# Side-chain chemistry at a nanobody interface with a bacterial MPN domain protein

The site considered here, on a bacterial MPN domain-containing protein, mixes nonpolar side chains with acidic groups, basic groups and exposed loop backbone. A binder must cover the nonpolar surface while compensating the polar groups for any water it displaces. The binder is a nanobody (VHH), with recognition loops CDR1, CDR2 and CDR3. All structures and binding outcomes below come from computation, with no experimental measurement.

Target sequence: MRLHKLKASESTGTYLVDSPVTETDILLMARQLANLRLRRGRALTSPKEVFSHLQALLADHKHEVFALLLLDSRHRVIAFQELFRGTLDGASVYPREVVKIALEYNAAAMILVHNHPSGDPEPSQADRTLTTKLQEALNLVGVRTLDHIVVGHEGCVSLAELGYL

Starting nanobody: QVQLVESGGGLVQPGGSLRLSCAASGFTFSDYLMIWVRQAPGKGPEWIAYITSGVSKPRDDSTKGRFTISRDNAKNTLYLQMTSLKPEDTALYYCARRDWEDFKKLYRGPGTQVTVSS

Structure prediction before any mutation:
Amino acid sequence: MRLHKLKASESTGTYLVDSPVTETDILLMARQLANLRLRRGRALTSPKEVFSHLQALLADHKHEVFALLLLDSRHRVIAFQELFRGTLDGASVYPREVVKIALEYNAAAMILVHNHPSGDPEPSQADRTLTTKLQEALNLVGVRTLDHIVVGHEGCVSLAELGYL
Amino acid sequence: QVQLVESGGGLVQPGGSLRLSCAASGFTFSDYLMIWVRQAPGKGPEWIAYITSGVSKPRDDSTKGRFTISRDNAKNTLYLQMTSLKPEDTALYYCARRDWEDFKKLYRGPGTQVTVSS
């Protein structure tokens, strides 16, 4: 994948720029790198492995964005799929659409992801209710809901670590 | 091997204060959300507060703002500052974390007893 204005340098893990970069360019490059690193094909073993990538992808949105991190049977990332932007409520995220995407990608598992535009990643009761509804639907088709991660400004909160799954 | 060891409990008069500590080892402490839980005799466990790297949240109304959770990642230690203690706060207090791959599995310490009595 070609990164915006970045070229890999001879030193591993470093990059060169061809021309002056703006603050907007830097943010775009960070998002491109976050997306690339999510798909690098190693198994996820803890929620922290994805927190910084998800913050780069979602933290600055003005609206709630609901997304899926789709995983194979070894918990390696297949895809990151944004479903909608807007106020997150039970009427806005439909289990049939989540199940359709899971089957389309032949996912064995997934992590549910959304941001709070307020910056506070504390899960709401609505977030917990939606998580349960989606988990029940996905279980029926053999897809494991591994976690639901709420992305805020200062950090992320895993519903699995709180015992809400 | 995950180990959590609590300290700082004891007998205290109503209105008093205590600071509980939880020493963690056997895992990368800073990577995990940590929880304080209490269990009074004959009652089920009650989580009190959680903390991540940048967020802390007390449980709604159970402590009425009297308890503050904090952590020192350099010392692998979790804290609970308790003030204005009441007899109903008498319980075994323990720290915990969950296993991410099996979230029903709870790693906890043996706990430290807090007794609030005249």
């Amino acid at each position: 994948m070609r990164l915006h204005k970045l070229k890999a340098s001879e030193s591993t893990g470093t990059y060169l720029v061809d021309s002056p970069v703006t603050e907007t360019d830097i943010l775009l490059m960070a998002r491109q790198l976050a997306n690339l690193r999510l798909r690098r094909g190693r198994a996820l073993t803890s929620p922290k492995e994805v927190f910084s990538h998800l913050q780069a992808l979602l933290a600055d949105h003005k609206h709630e964005v609901f997304a899926l991190l789709l995983l194979d049977s070894r918990h390696r990332v297949i895809a990151f799929q944004e479903l909608f932007r807007g106020t997150l409520d039970g009427a806005s995220v439909y289990p049939r659409e989540v199940v359709k995407i899971a089957l389309e990608y032949n996912a064995a598992a997934m992590i549910l992801v959304h941001n709070h535009p307020s910056g506070d990643p504390e899960p709401s009761q609505a977030d917990r209710t939606l998580t349960t509804k989606l988990q029940e639907a996905l279980n029926l088709v053999g897809v494991r809901t591994l976690d639901h991660i709420v992305v805020g400004h200062e950090g992320c909160v895993s519903l699995a670590e709180l015992g809400y799954l | 091997q995950v180990q959590l060891v609590e300290s700082g409990g004891g007998l205290v008069q109503p209105g008093g204060s205590l600071r509980l500590s939880c020493a963690a080892s056997g895992f990368t402490f800073s990577d995990y959300l940590m929880i304080w839980v209490r269990q009074a005799p004959g009652k089920g466990p009650e989580w009190i507060a959680y903390i991540t790297s940048g967020v802390s949240k007390p449980r709604d109304d159970s402590t009425k703002g009297r308890f503050t959770i904090s952590r020192d990642n350099a010392k692998n230690t979790l804290y609970l500052q308790m003030t204005s203690l009441k007899p109903e706060d008498t319980a075994l207090y323990y720290c915990a974390r969950r296993d991410w791959e099996d979230f029903k599995k709870l790693y906890r310490g043996p706990g430290t007893q807090v007794t609030v009595s005249s």

Numbering runs sequentially along each chain, without an antibody scheme. Each variant is made from and compared with the incumbent, the best design so far. Mutations are always in the binder.

## 1. D31→Q and W100→V

Combining D31→Q in CDR1 with W100→V in CDR3 is predicted to destabilize the complex greatly. In the starting design, D31 forms a salt bridge with target K48. W100 lies against target L44 through P47, I111 and L146, and hydrogen-bonds to D147. The variant cannot be placed reliably. Losing either the charge or the large indole ring could be responsible.

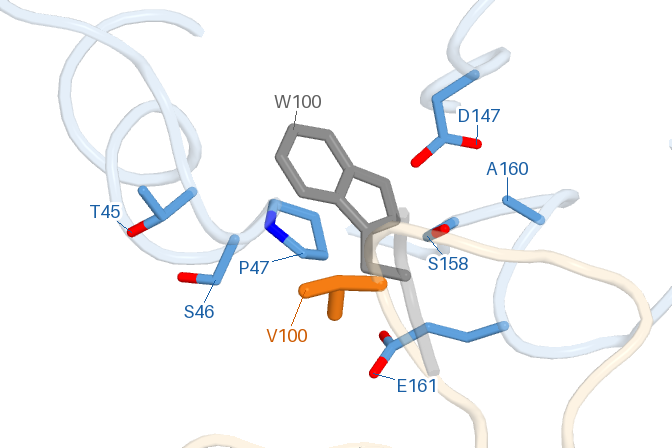
W100→V overlaid on the earlier pose near target S46, P47 and D147, with the old side chain gray, the new one orange and target residues blue. Dashes in these pictures mark polar contacts in a single prediction; the text goes by what most predictions agree on, which may be fewer bonds.

## 2. D31→E and F103→M

D31→E, paired with F103→M in CDR3, is predicted to destabilize the complex. Glutamate still touches target K48 but loses the salt bridge, suggesting that side-chain length matters as well as charge. Methionine meets target A160 and L165, as phenylalanine does. The missing bridge is a plausible cause, although the mutations are not separated.

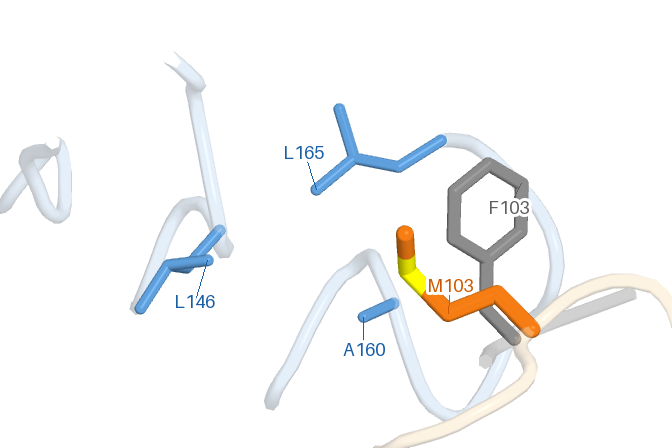
F103→M beside target L146, A160 and L165.

## 3. F103→S

F103→S is predicted to stabilize the complex greatly, and this variant becomes the incumbent. Serine stays against target A160 but gives up contact with the terminal L165, while binder Y32 gains contact with target S46. One interpretation is that the phenyl ring crowds this edge of the site and its removal lets the nanobody settle better.

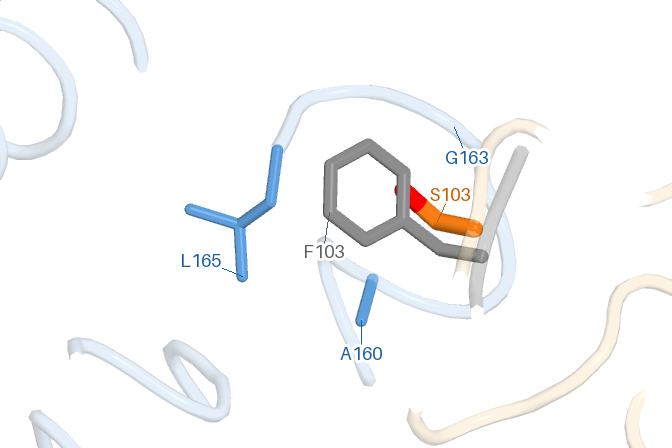
F103→S beside target A160, G163 and L165.

## 4. Y32→E and G54→L

Strong destabilization is predicted for Y32→E in CDR1 with G54→L in CDR2. Position 32 trades its contact with target S46 for a salt bridge to K48, but also brings negative charge close to target E161. Binder L33 loses its backbone hydrogen bond to that same glutamate. These costs may outweigh the bridge. L54, like glycine, only grazes target E154, and its contribution is unresolved.

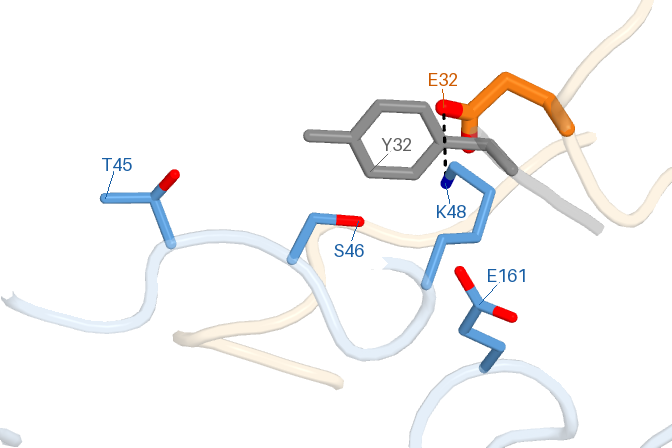
Y32→E among target T45, S46, K48 and E161.

## 5. Y50→H and K57→N

Together, the CDR2 mutations Y50→H and K57→N are predicted to destabilize the complex. In the incumbent, Y50 hydrogen-bonds to target E122 and rests against L162, while K57 forms a salt bridge with target D120 and lies along E122. Histidine retains only the L162 contact, and asparagine finds no lasting partner. The penalty probably reflects release of this acidic target loop.

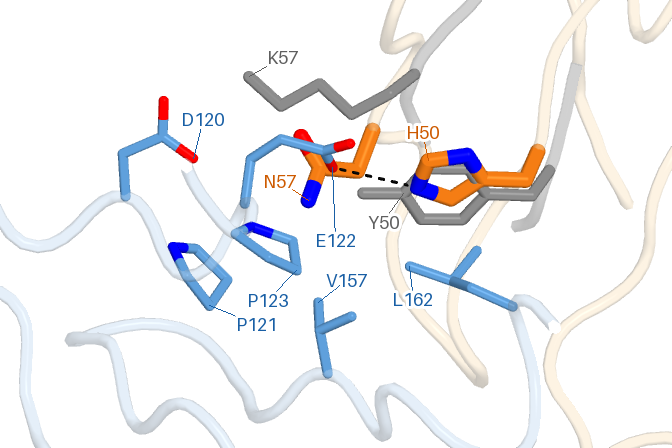
Y50→H and K57→N near target D120, E122 and L162.

## 6. S103→Y

S103→Y is predicted to destabilize the complex. Tyrosine keeps the contact with target A160, reaches L165 and adds a hydrogen bond to its backbone. These added contacts do not explain the loss. Considered alongside phenylalanine, the result suggests that accommodating a ring here costs more than its interactions return.

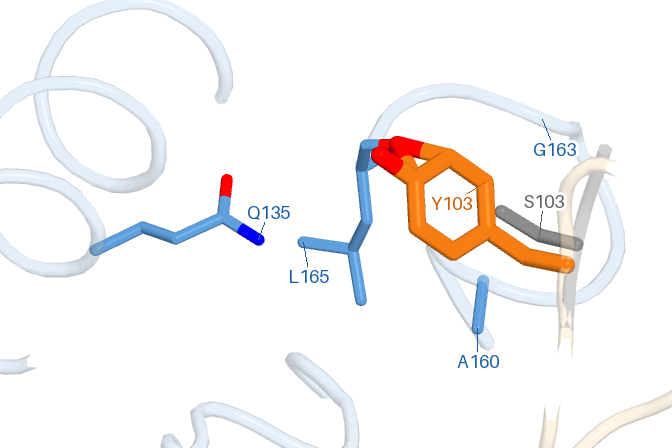
S103→Y with target Q135, A160, G163 and L165.

## 7. Y50→L

On its own, Y50→L is predicted to destabilize the complex severely. No dependable binding arrangement emerges, so the new contacts are unknown. Leucine is nonpolar enough to suit target L162, but it has neither tyrosine's flat ring nor a hydroxyl for target E122. Hydrophobicity alone appears insufficient at this position.

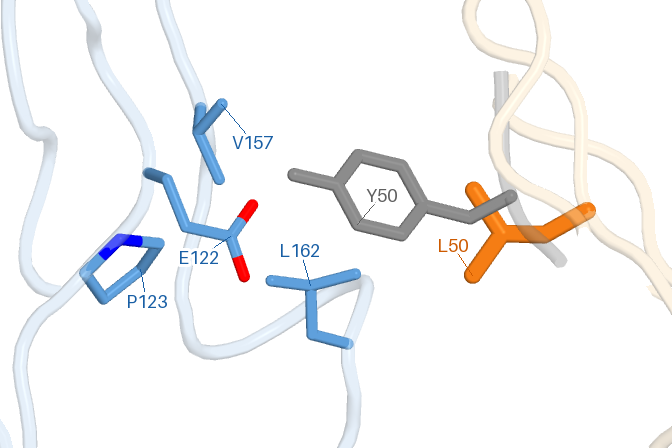
Y50→L near target E122, P123, V157 and L162.

## 8. S30→I and E101→A

With S30→I in CDR1 and E101→A in CDR3, the complex is predicted to be destabilized. Position 30 remains at the fringe of target K48. Alanine preserves the backbone hydrogen bond from position 101 to target R144 but cannot replace glutamate's bond to target H75. Binder Y32 also loses contact with target S46. Either loss could contribute.

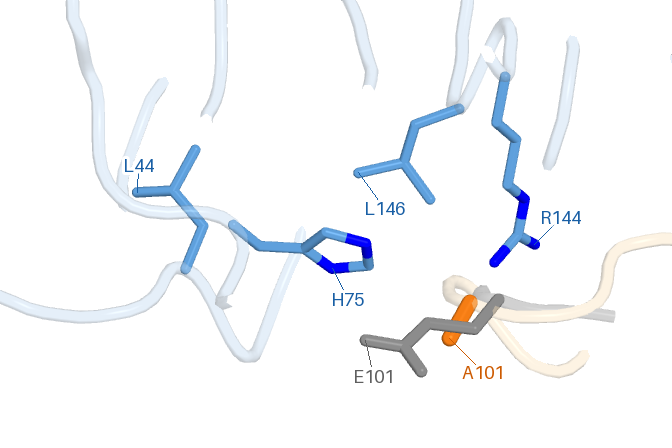
E101→A beside target L44, H75, R144 and L146.

## 9. Y50→V and K57→R

A large destabilization is predicted when Y50→V accompanies K57→R, and the nanobody's position becomes uncertain. Arginine retains the positive charge that pairs with target D120, whereas valine cannot reproduce tyrosine's hydrogen bond to target E122. The Y50→L result makes position 50 the likelier cause, without clearing arginine.

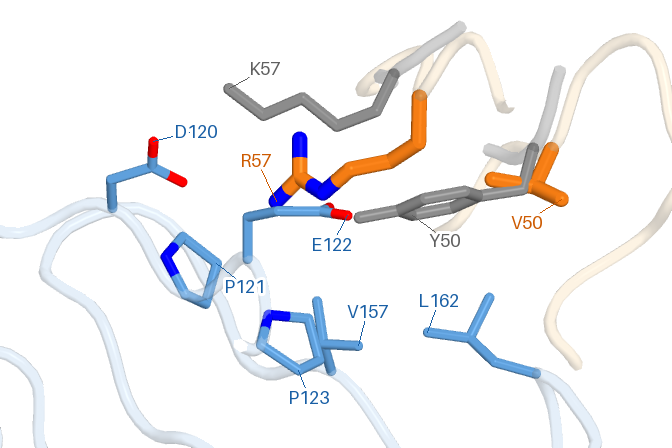
Y50→V and K57→R near target D120, E122, V157 and L162.

## 10. R98→Y and E101→F

The CDR3 pair R98→Y and E101→F is predicted to destabilize the complex greatly. In the incumbent, R98 lies against target E161 and G163, and the E101 side chain hydrogen-bonds to target H75. Both charged residues become aromatic, and the model yields no trustworthy placement. There are therefore no new contacts to show which mutation is responsible.

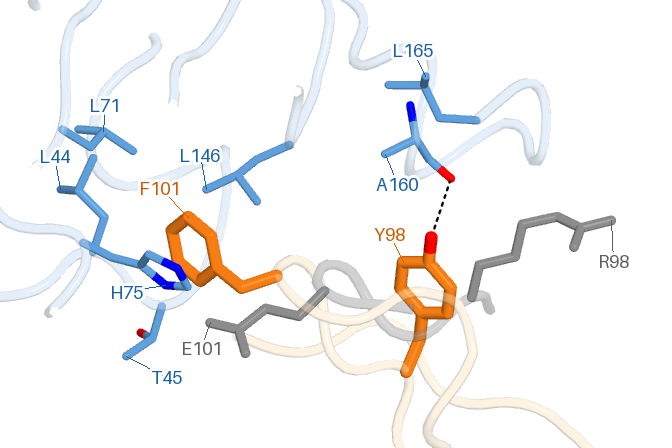
R98→Y and E101→F with target T45, H75, L146, A160 and L165.

## 11. Y50→V and G54→N

Y50→V with G54→N is predicted to destabilize the complex strongly. Valine loses target E122 and scarcely reaches L162. Asparagine gains contact with target G155, and binder R59 forms a salt bridge with target E122. These additions apparently cannot replace a tyrosine that spans both the acidic loop and the neighboring nonpolar surface.

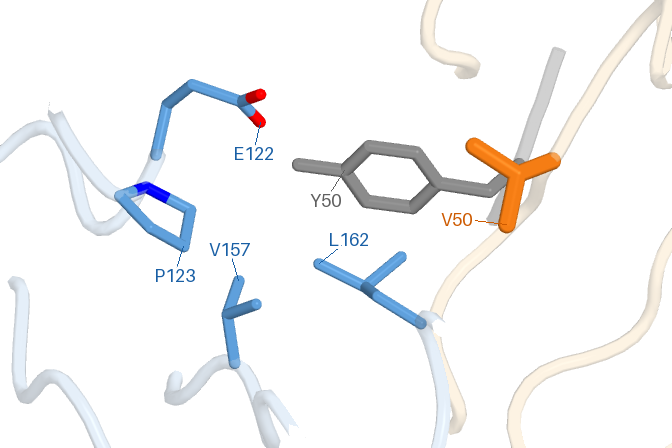
Y50→V beside target E122, P123, V157 and L162.

## 12. L33→Q and S103→R

Introducing L33→Q in CDR1 alongside S103→R is predicted to destabilize the complex severely. Glutamine keeps the backbone hydrogen bond to target E161 and adds another to that residue's backbone, but loses leucine's contact with target L162. Arginine bonds to the backbone of target L165 while approaching the like-charged R144.

Elsewhere, binder framework residue W47 loses target L162, and binder K57 loses its bridge to target D120. Poorer nonpolar packing and less favorable electrostatics plausibly outweigh the new hydrogen bonds.

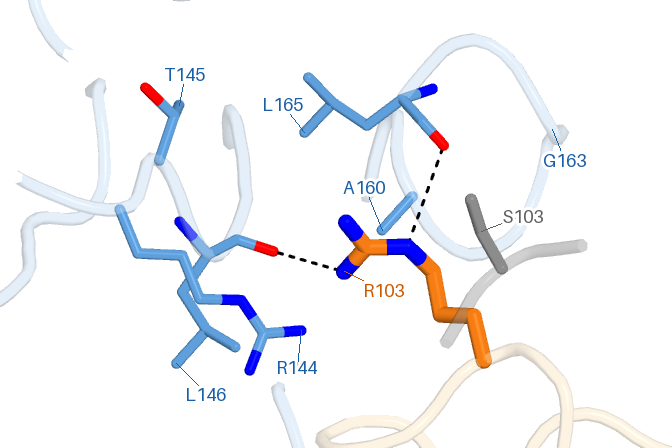
S103→R among target R144, L146, A160 and L165.

## 13. T52→L and W100→D

For T52→L in CDR2 with W100→D, the prediction is a large destabilization. The original T52 only brushes target C156 and V157, whereas W100 is extensively engaged. The variant has no reliable docking geometry. In the earlier pose, aspartate would bring a charge to the nonpolar surface beside acidic target D147, a likely mismatch, although leucine may also contribute.

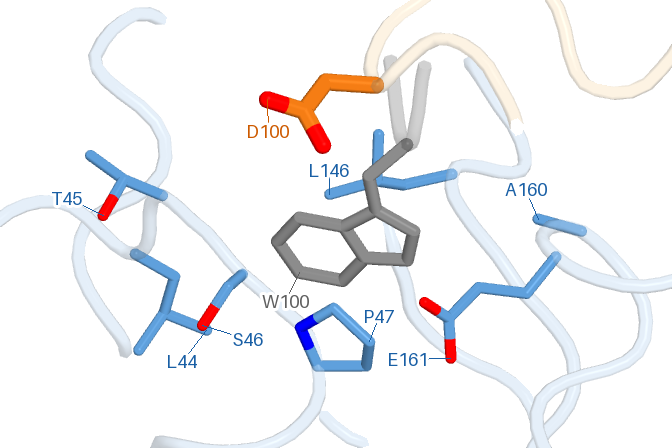
W100→D overlaid on the earlier pose near target L44, P47, L146 and E161.

## 14. L33→I

L33→I is predicted to destabilize the complex greatly. Isoleucine retains the backbone hydrogen bond to target E161 and the contacts with E161 and L162. Binder R98 gains contact with target L162, while binder Y32 loses target S46. These modest changes do not explain so large an effect. Branching closer to the backbone may disturb how CDR1 sits.

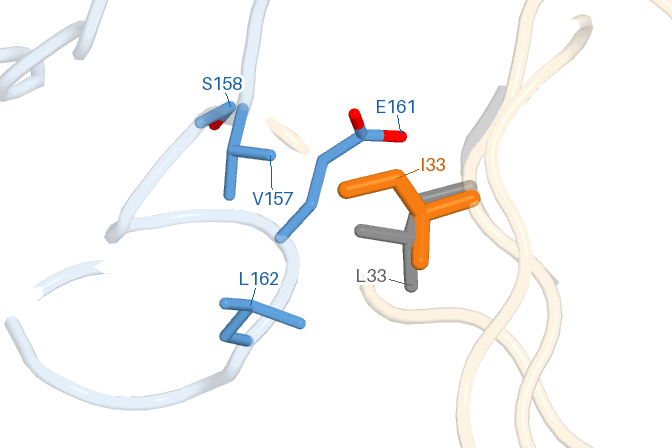
L33→I beside target V157, S158, E161 and L162.

## 15. R98→Q and W100→L

R98→Q and W100→L are jointly predicted to destabilize the complex strongly, leaving its geometry unresolved. Glutamine removes the positive charge beside target E161. Leucine offers less surface than tryptophan and cannot donate a side-chain hydrogen bond to target D147. The result fits a need for tryptophan but does not isolate it.

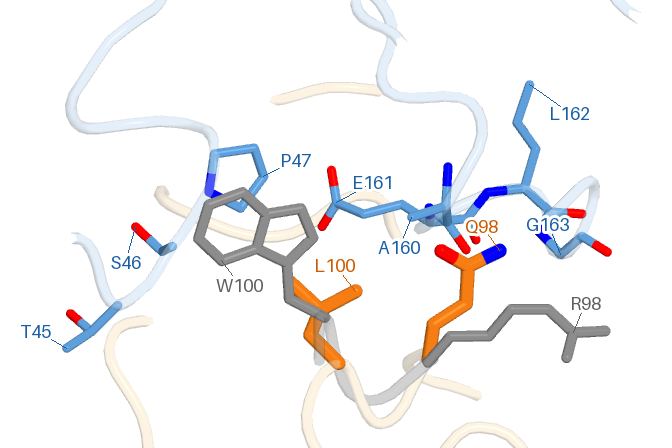
R98→Q and W100→L overlaid on the earlier pose near target S46, P47, E161 and G163.

## 16. S30→Y

S30→Y is predicted to leave the stability of the complex essentially unchanged, and the incumbent is retained. Tyrosine rests against target K48, which serine hardly reaches. This peripheral position seems to accommodate a ring without drawing a net benefit from it.

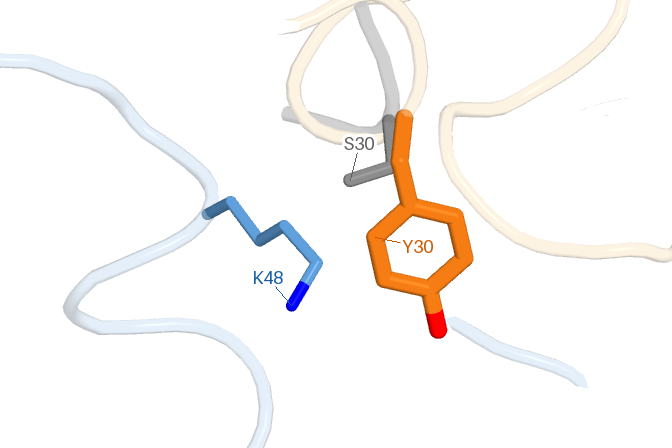
S30→Y beside target K48.

## 17. G54→T and P58→N

The CDR2 pair G54→T and P58→N is predicted to stabilize the complex, and both mutations enter the incumbent. Threonine turns a marginal approach to target E154 into a hydrogen bond with its backbone. Position 58 has no persistent target contact before or after. The new bond is the most visible explanation, but replacing glycine and proline could also alter the loop's conformational preferences.

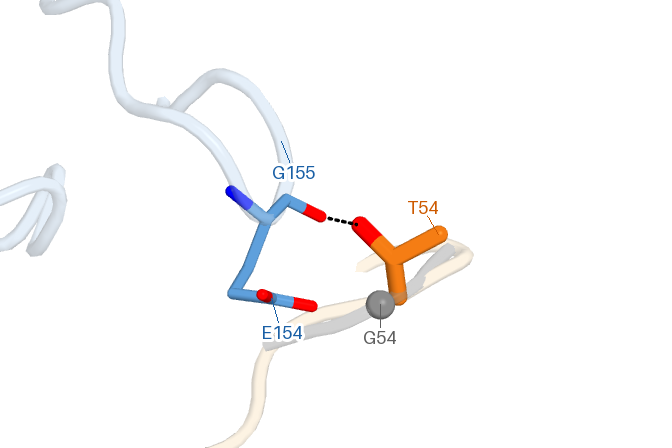
G54→T beside target E154 and G155.

## 18. S53→D and E101→F

Stabilization is predicted for S53→D in CDR2 with E101→F, and both are carried forward. Aspartate forms a salt bridge with target K48, which serine only skims, and binder S30 gains a backbone hydrogen bond to the same lysine. Phenylalanine gives up the hydrogen bond to target H75 but lies against T45, H75 and L146, keeping the backbone bond to R144.

Either mutation may supply the gain. E101→F also appears in variant 10, so R98→Y now looks the likelier source of that loss, although the backgrounds differ.

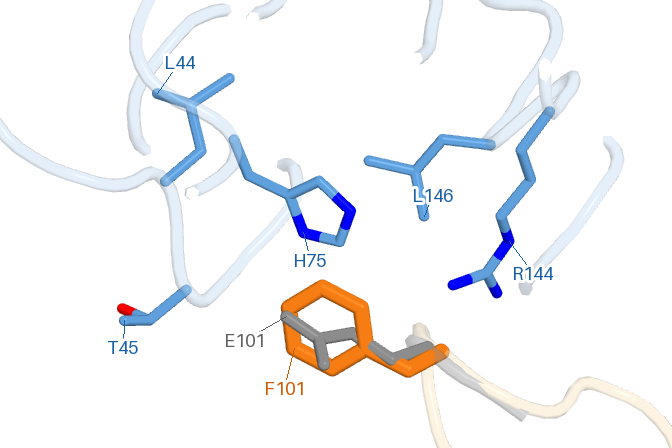
E101→F among target L44, T45, H75, R144 and L146.

## The resulting design and what the target favors

Variant 18 is the best design overall. It carries S53→D, G54→T, P58→N, E101→F and F103→S, has a confidently modelled interface, and is predicted to form a far more stable complex than the starting nanobody.

Final nanobody: QVQLVESGGGLVQPGGSLRLSCAASGFTFSDYLMIWVRQAPGKGPEWIAYITDTVSKNRDDSTKGRFTISRDNAKNTLYLQMTSLKPEDTALYYCARRDWFDSKKLYRGPGTQVTVSS

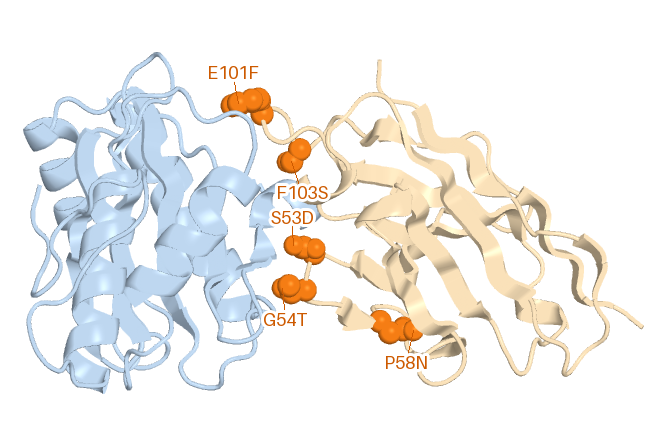
The final complex, with the target pale blue, the binder pale orange and side chains that differ from the start as orange spheres.

The predictions favor an interface built on binder W100, Y50 and L33. Tryptophan and tyrosine each combine broad packing with a hydrogen bond to a target carboxylate, D147 and E122 respectively. Leucine fits against target E161 and L162, where even its isomer fares poorly. Single mutations support the roles of Y50 and L33, while the case for W100 rests on its contacts and on paired mutations.

Around this core, the favored designs present D31 and D53 to target K48, K57 to target D120, and R98 to target E161. They also place a small hydrogen-bonding side chain at binder position 54 and accommodate phenylalanine at 101. All these preferences are inferred from combined changes. At binder position 103, single mutations directly favor serine over phenylalanine or tyrosine.

The predictions argue against bulk at binder position 103, aliphatic replacements at 50, smaller residues at 100, and like charges near target E161 or R144. Added hydrogen bonds and salt bridges appear useful chiefly when the existing packing survives them.